Q: The target is a DUF3967 domain-containing protein from Priestia.

Target sequence: MSDILLKVEDVSHAVGVAASTIRKYSFLIEKQGYTFSRSNQGALMYDKDEVSIFKEIIQIKKQKNMTLEKAVQRALSNMSDMVDIADISRGPYDDMSGMSDVQDMSKAIAAMQAQMKAILDQNEKVLLQNQELIRKVERLEDTSSLEKEKIENRDKLLLDAMKEIKETKKVIATSLEENRKALQKKWWEFWR

Starting binder: SEAREKFKKYARQYKLLVANLLRVQRKARESGGEEPYLERIERIQERIPEVLQKMKEVVEELKQ

A: All the structures here, and every verdict on whether binding rises, falls or holds, come from computation rather than measurement.

Q: Is swapping the binder's lysine 27 to glutamine and lysine 63 to phenylalanine harmful or helpful to the complex?

A: Harmful, by prediction. Lys27, on the first helix, forms salt bridges with target Asp3 and Asp49, whereas neutral glutamine only hydrogen-bonds to Asp49. Phe63 keeps the contact with target Val102 and adds Phe190, but the binder repositions and its Lys15 loses a salt bridge to target Asp81. Lost charge pairing may explain the drop.

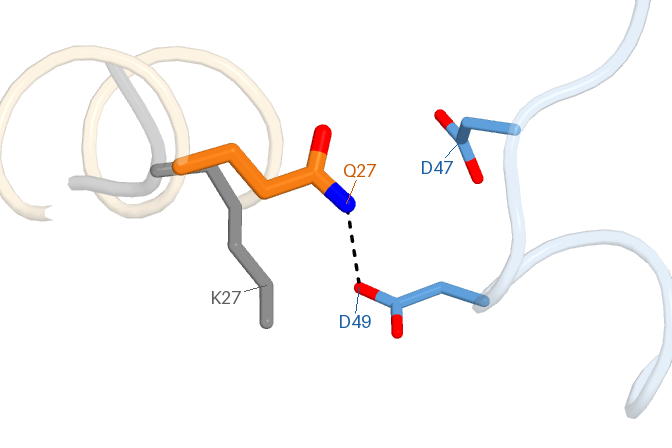
Lysine 27 to glutamine near target Asp47 and Asp49, with the old side chain gray, the new one orange and target residues blue. Here and below, any dashes link polar atoms that lie close in one sampled model; only those that persist from model to model count as bonds in the text.

Q: Does the mutant with serine 31 to valine and isoleucine 41 to leucine lose or gain affinity relative to the running best?

A: Neither, as modelled. Valine, at the end of the first helix, rests against target Asp3, where serine only grazed Ser2. Leucine, on the second helix, loses isoleucine's faint touch on target Ser175. Both positions seem peripheral.

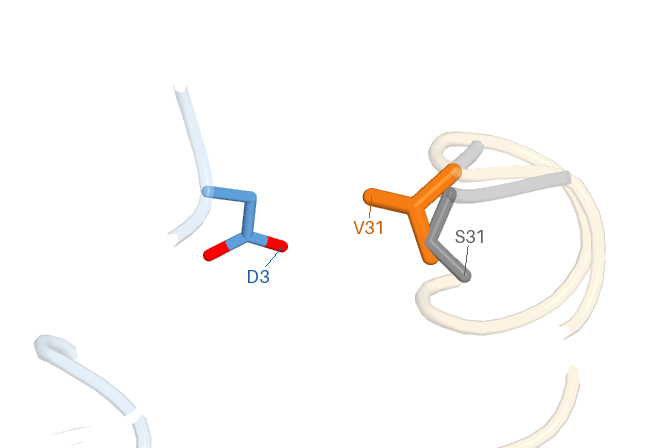
Serine 31 to valine beside target Asp3.

Q: What do leucine 17 to phenylalanine and glutamate 50 to valine do to the strength of the complex?

A: Nothing notable is predicted. The ring settles against target Gly33, which leucine only brushed, while valine gives up glutamate's salt bridge to target Lys186. Either the changes offset each other or neither matters much.

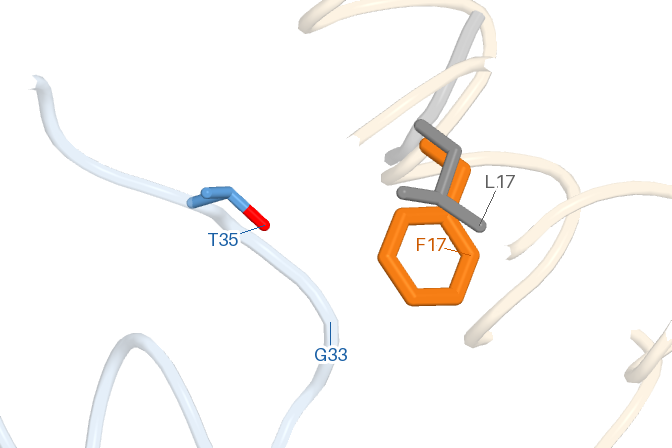
Leucine 17 to phenylalanine near target Gly33 and Thr35.

Q: Are phenylalanine 7 to tryptophan and isoleucine 44 to phenylalanine harmful or helpful?

A: Harmful, in the model. Phe7 lies against the target's hydrophobic Met99, Met105 and Ile109. Tryptophan drops Met99 and hydrogen-bonds to the Met96 backbone. Phe44 leans more on target Thr35, and binder Asn20 loses its hydrogen bond to that residue's backbone. Either larger side chain could be crowding the interface.

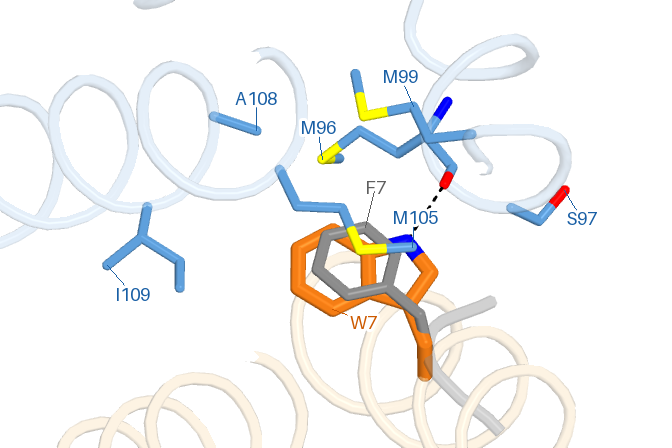
Phenylalanine 7 to tryptophan among target Met96, Met99, Met105 and Ile109.

Q: With glutamine 25 to tyrosine and proline 36 to isoleucine, is affinity lost or gained?

A: Predicted affinity is gained, and this mutant becomes the running best. Tyrosine lies against target Asn123, which glutamine scarcely reached. Early in the second helix, isoleucine keeps proline's contacts with target Leu5 and Met45 and extends to Ser37 and Arg38 on a strand. Both plausibly fill space better, though their shares cannot be separated.

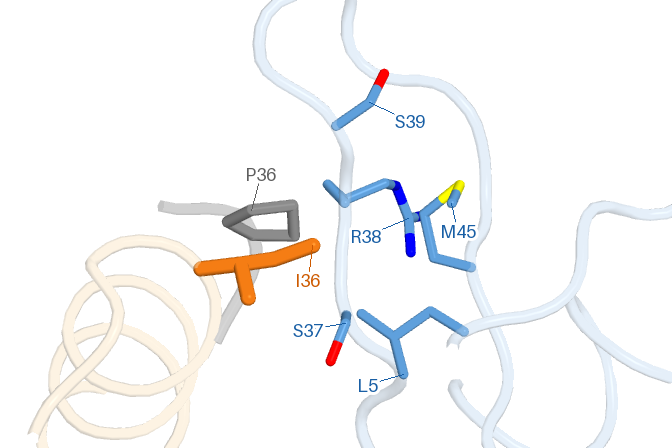
Proline 36 to isoleucine with target Leu5, Ser37, Arg38 and Met45.

Q: What do leucine 17 to histidine and serine 31 to histidine do to the complex's strength?

A: Computed strength hardly changes, so the running best stays. His17 still touches target Gly33 and adds a hydrogen bond to its backbone, while His31 bonds to the backbone of target Met1 and Asp3. Such bonds may only replace ones that water would otherwise make.

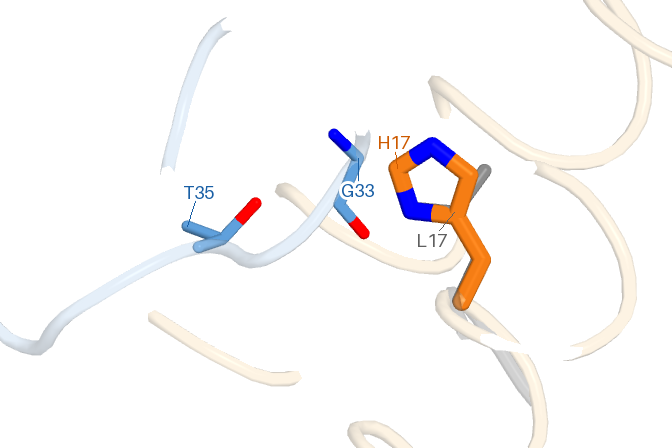
Leucine 17 to histidine near target Gly33 and Thr35.

Q: Is it harmful or helpful to swap tyrosine 25 to phenylalanine and arginine 40 to lysine?

A: Roughly neutral, by prediction. The binder settles differently, and Phe25 reaches target Ile119, Leu120 and Leu127 as well as Asn123. Lysine loses arginine's hydrogen bonds to target Tyr34 and Ser37, but retains the bond to the Thr35 backbone and the salt bridge to Glu50. A ring at 25 and a positive charge at 40 may be what matters.

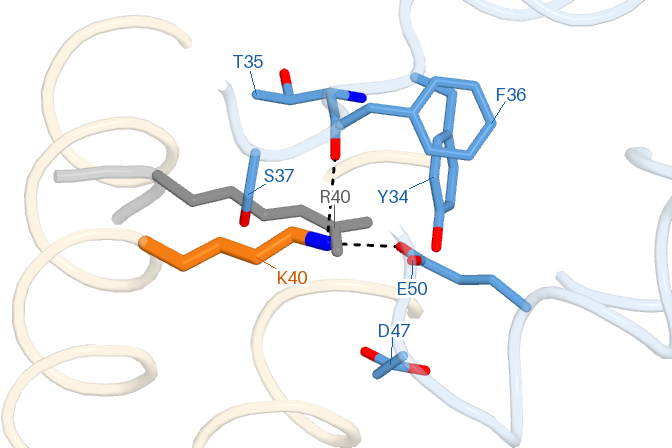
Arginine 40 to lysine near target Tyr34, Thr35, Ser37 and Glu50.

Q: Does affinity fall or rise with lysine 15 to arginine and leucine 52 to isoleucine?

A: Neither is predicted. Lys15 touches target Ser80 and Tyr93 and pairs with Asp81; with the binder repositioned, arginine meets Ile85 instead. Position 52 trades target Met112 and Phe190 for Gln113. The Asp81 salt bridge therefore looks dispensable, at least in this arrangement.

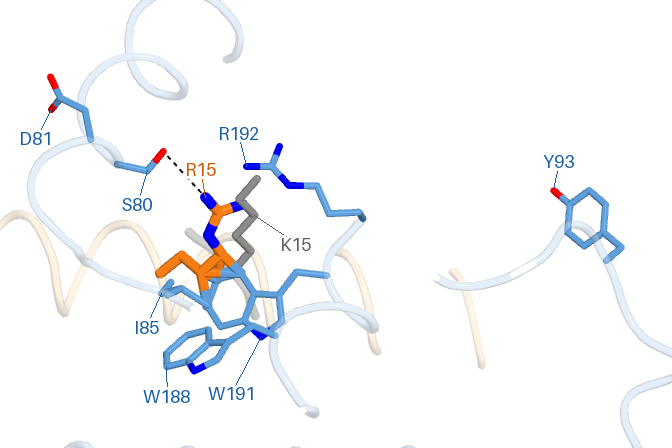
Lysine 15 to arginine near target Ser80, Asp81, Ile85 and Tyr93.

Q: How do leucine 16 to arginine and arginine 43 to tryptophan affect the strength of the complex?

A: They are predicted to weaken it. Arg16 keeps leucine's contact with target Leu76 and adds hydrogen bonds to Gln32 and the Gln73 backbone. Trp43 still touches target Thr35 but loses arginine's hydrogen bond to the Phe36 backbone. That loss could be responsible, as could placing a charge beside the hydrophobic Leu76.

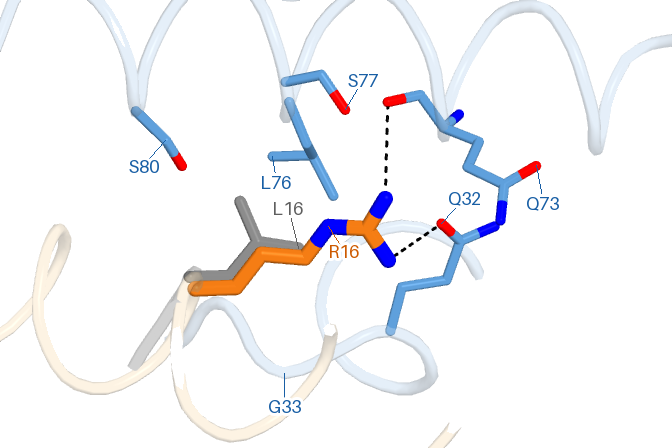
Leucine 16 to arginine among target Gln32, Gln73 and Leu76.

Q: Do glutamate 34 to tyrosine and isoleucine 41 to phenylalanine harm or help?

A: The prediction is harm. From the binder's loop, tyrosine reaches target Val126 and Asn130, where glutamate had no lasting partner, while Phe41 finds none. The binder moves, losing contact between its Leu22 and target Ile119 and a salt bridge between its Arg23 and target Asp49. The new contacts may come at the expense of the wider fit.

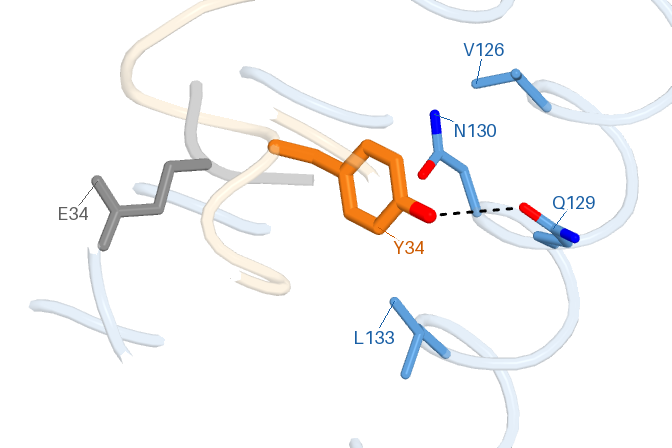
Glutamate 34 to tyrosine near target Val126 and Asn130.

Q: Does the mutant with phenylalanine 7 to leucine and arginine 47 to methionine lose or gain affinity?

A: Neither, according to the model. Leucine keeps target Met105 and picks up Met96, letting go of Met99 and Ile109. Methionine exchanges a hydrogen bond to the target's Glu30 backbone for contact with Thr35. The hydrophobic patch facing position 7 apparently accepts a smaller nonpolar side chain.

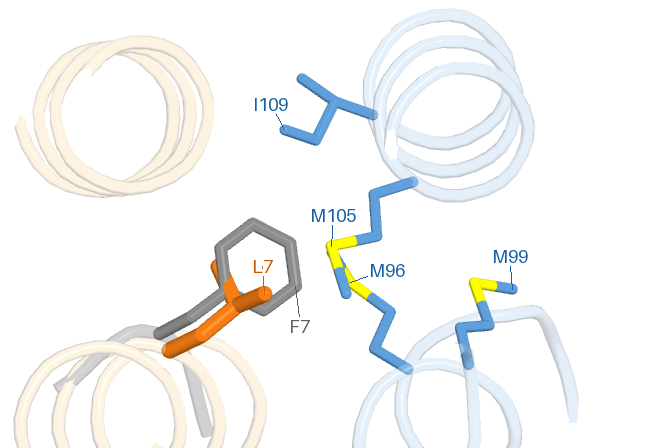
Phenylalanine 7 to leucine among target Met96, Met99, Met105 and Ile109.

Q: What happens to the complex's strength with proline 49 to isoleucine and leucine 52 to tyrosine?

A: Nothing notable, as computed. Isoleucine meets target Lys186 more fully than proline did, and tyrosine adds target Gln113 to leucine's Met112 and Phe190. Binder Val59 loses touch with target Met105, however. Extra bulk on this stretch of the second helix seems tolerated but unrewarded.

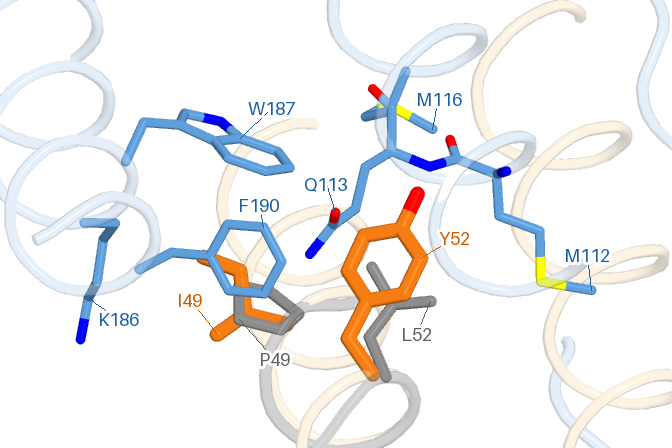
Leucine 52 to tyrosine and proline 49 to isoleucine near target Met112, Gln113, Lys186 and Phe190.

Q: Are asparagine 20 to leucine and arginine 43 to tyrosine harmful or helpful?

A: They are expected to be harmful. Leu20 still lies against target Tyr34, and Tyr43 against target Thr35, but the hydrogen bonds from Asn20 to the Thr35 backbone and from Arg43 to the Phe36 backbone both vanish. This target loop probably needs polar partners for its backbone, which nonpolar contact cannot replace.

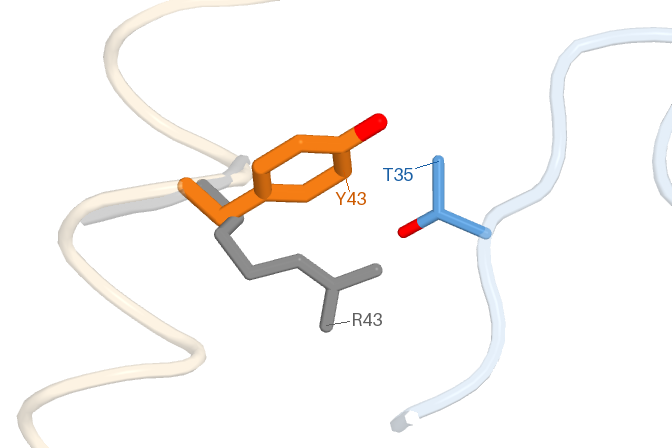
Arginine 43 to tyrosine beside target Thr35.

Q: Is affinity lost or gained with leucine 16 to isoleucine and glycine 33 to tyrosine?

A: Gained, by prediction, so both swaps join the running best. Leucine touched only target Leu76, while isoleucine also meets Gln32, Gly33 and Tyr34, perhaps because its branch sits closer to the helix. In the binder's loop, tyrosine reaches target Val126, which glycine could not, taking over from binder Arg29. Either swap, or both, may supply the benefit.

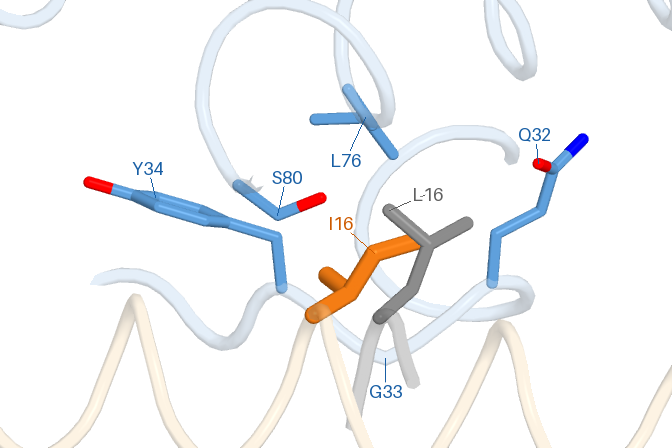
Leucine 16 to isoleucine among target Gln32, Gly33, Tyr34 and Leu76.

Q: What do leucine 17 to tyrosine and arginine 43 to glutamine do to the strength of the complex?

A: They weaken it in the model. Tyrosine touches target Gly33 just as leucine does. Glutamine only skims target Thr35 and loses the Phe36 backbone bond, while binder Arg47 loses its hydrogen bonds to target Glu30 and Thr35. Every mutant replacing Arg43 has fared worse, which suggests it is valuable despite the like charge of nearby target Arg38, although each carried another swap.

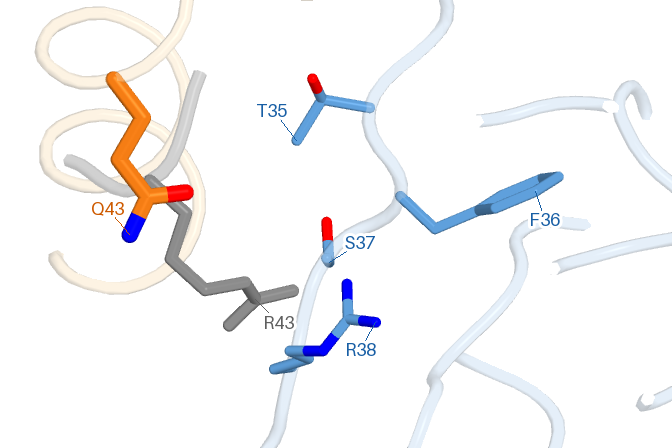
Arginine 43 to glutamine near target Thr35, Phe36 and Arg38.

Q: Would isoleucine 36 to proline with methionine 55 to leucine harm or help?

A: Harm is predicted. Proline holds only target Leu5, giving up Ser37, Arg38 and Met45, whereas Leu55 keeps methionine's contacts with target Ile109 and Met112. That points to position 36 and agrees with the earlier gain, though a cost from Leu55 cannot be excluded.

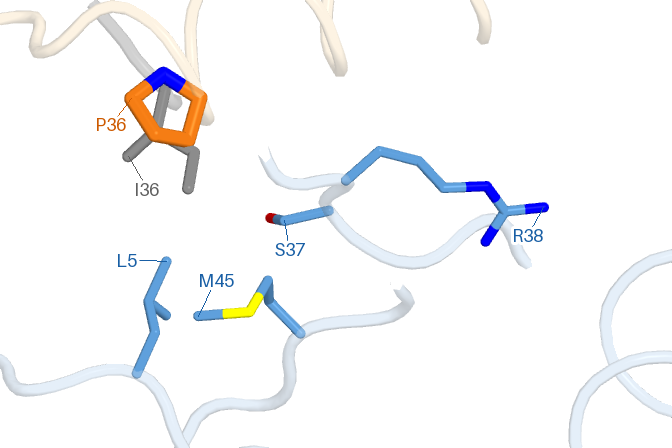
Isoleucine 36 to proline with target Leu5, Ser37, Arg38 and Met45.

Q: Do arginine 29 to tyrosine and glutamate 30 to aspartate lower or raise affinity?

A: Modelled affinity stays about level. Arg29 only grazes target Asn123, and tyrosine finds no lasting partner. Position 30 exchanges a slight touch on target Asp3 for one on Met1. This end of the first helix appears to contribute little.

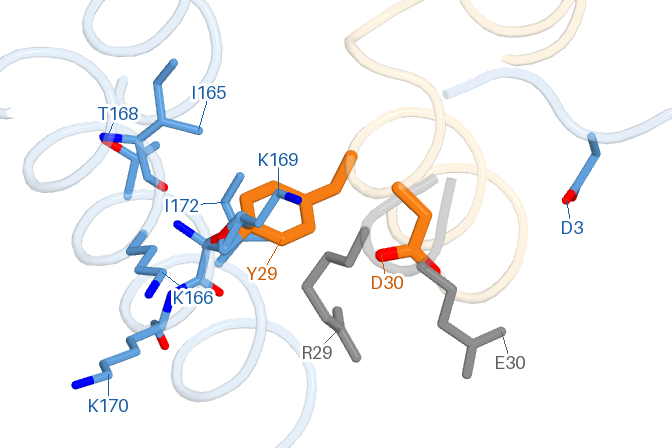
Arginine 29 to tyrosine and glutamate 30 to aspartate, with target Asp3, Lys169 and Ile172.

Q: What do lysine 8 to arginine and leucine 52 to isoleucine do to the complex's strength?

A: Nothing notable is expected. Arginine rests on target Met96, which lysine hardly reached, and Ile52 keeps target Gln113 but loses Met112. Both swaps preserve the side chain's character, which may be why little changes.

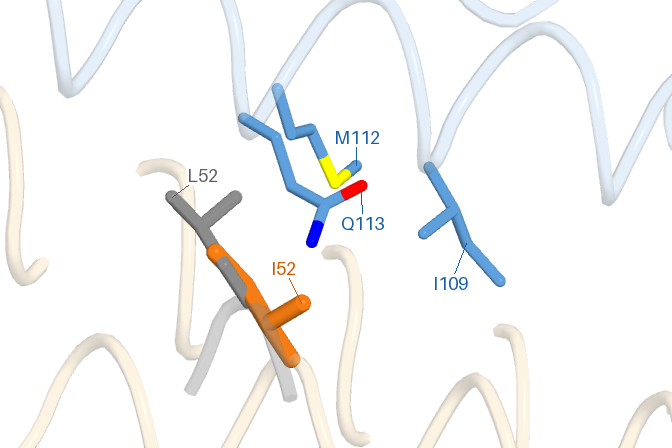
Leucine 52 to isoleucine near target Ile109, Met112 and Gln113.

Q: Which design is best overall?

A: The one carrying leucine 16 to isoleucine, glutamine 25 to tyrosine, glycine 33 to tyrosine and proline 36 to isoleucine. It is predicted to bind better than the start, with a confidently modelled interface.

Final binder: SEAREKFKKYARQYKILVANLLRVYRKARESGYEEIYLERIERIQERIPEVLQKMKEVVEELKQ

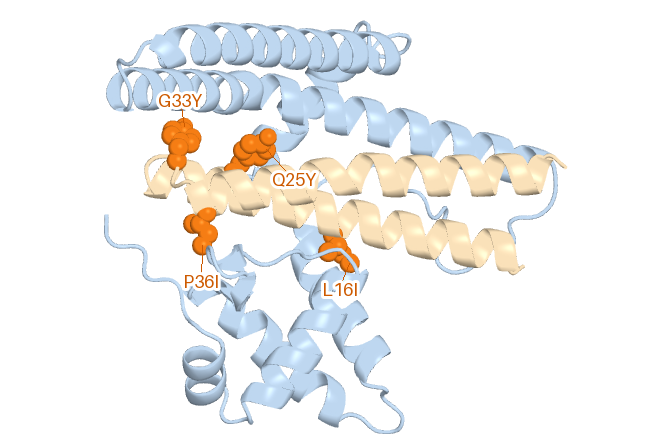
The whole final complex, with the target pale blue, the binder pale orange and side chains that differ from the start as orange spheres.

Q: What does this target want from a binder?

A: The predictions favor hydrophobic side chains along the target helix bearing Met105, Ile109, Met112, Met116 and Ile119, supplied by binder Phe7, Leu21, Leu22, Ile48, Leu52, Met55, Val59 and Leu62. Further along that helix, they favor aromatic rings at binder positions 25 and 33, facing target Asn123 and Val126. Isoleucine suits binder position 16, between target Leu76 and the Gly33 loop, and position 36, against target Leu5 and Met45.

They also favor polar partners for the backbone of target Thr35 and Phe36: binder Asn20, Arg43, and arginine or lysine at 40, which also pairs with target Glu50. Binder Lys27 is probably worth keeping opposite target Asp49.

Since the swaps come in pairs, the cautions are inferences: avoid stripping those backbone hydrogen bonds, restoring proline at 36, or adding bulky rings at binder 7 and 44 or at 34 and 41. Extra contacts at binder 17, 31 and 49 bring no predicted gain.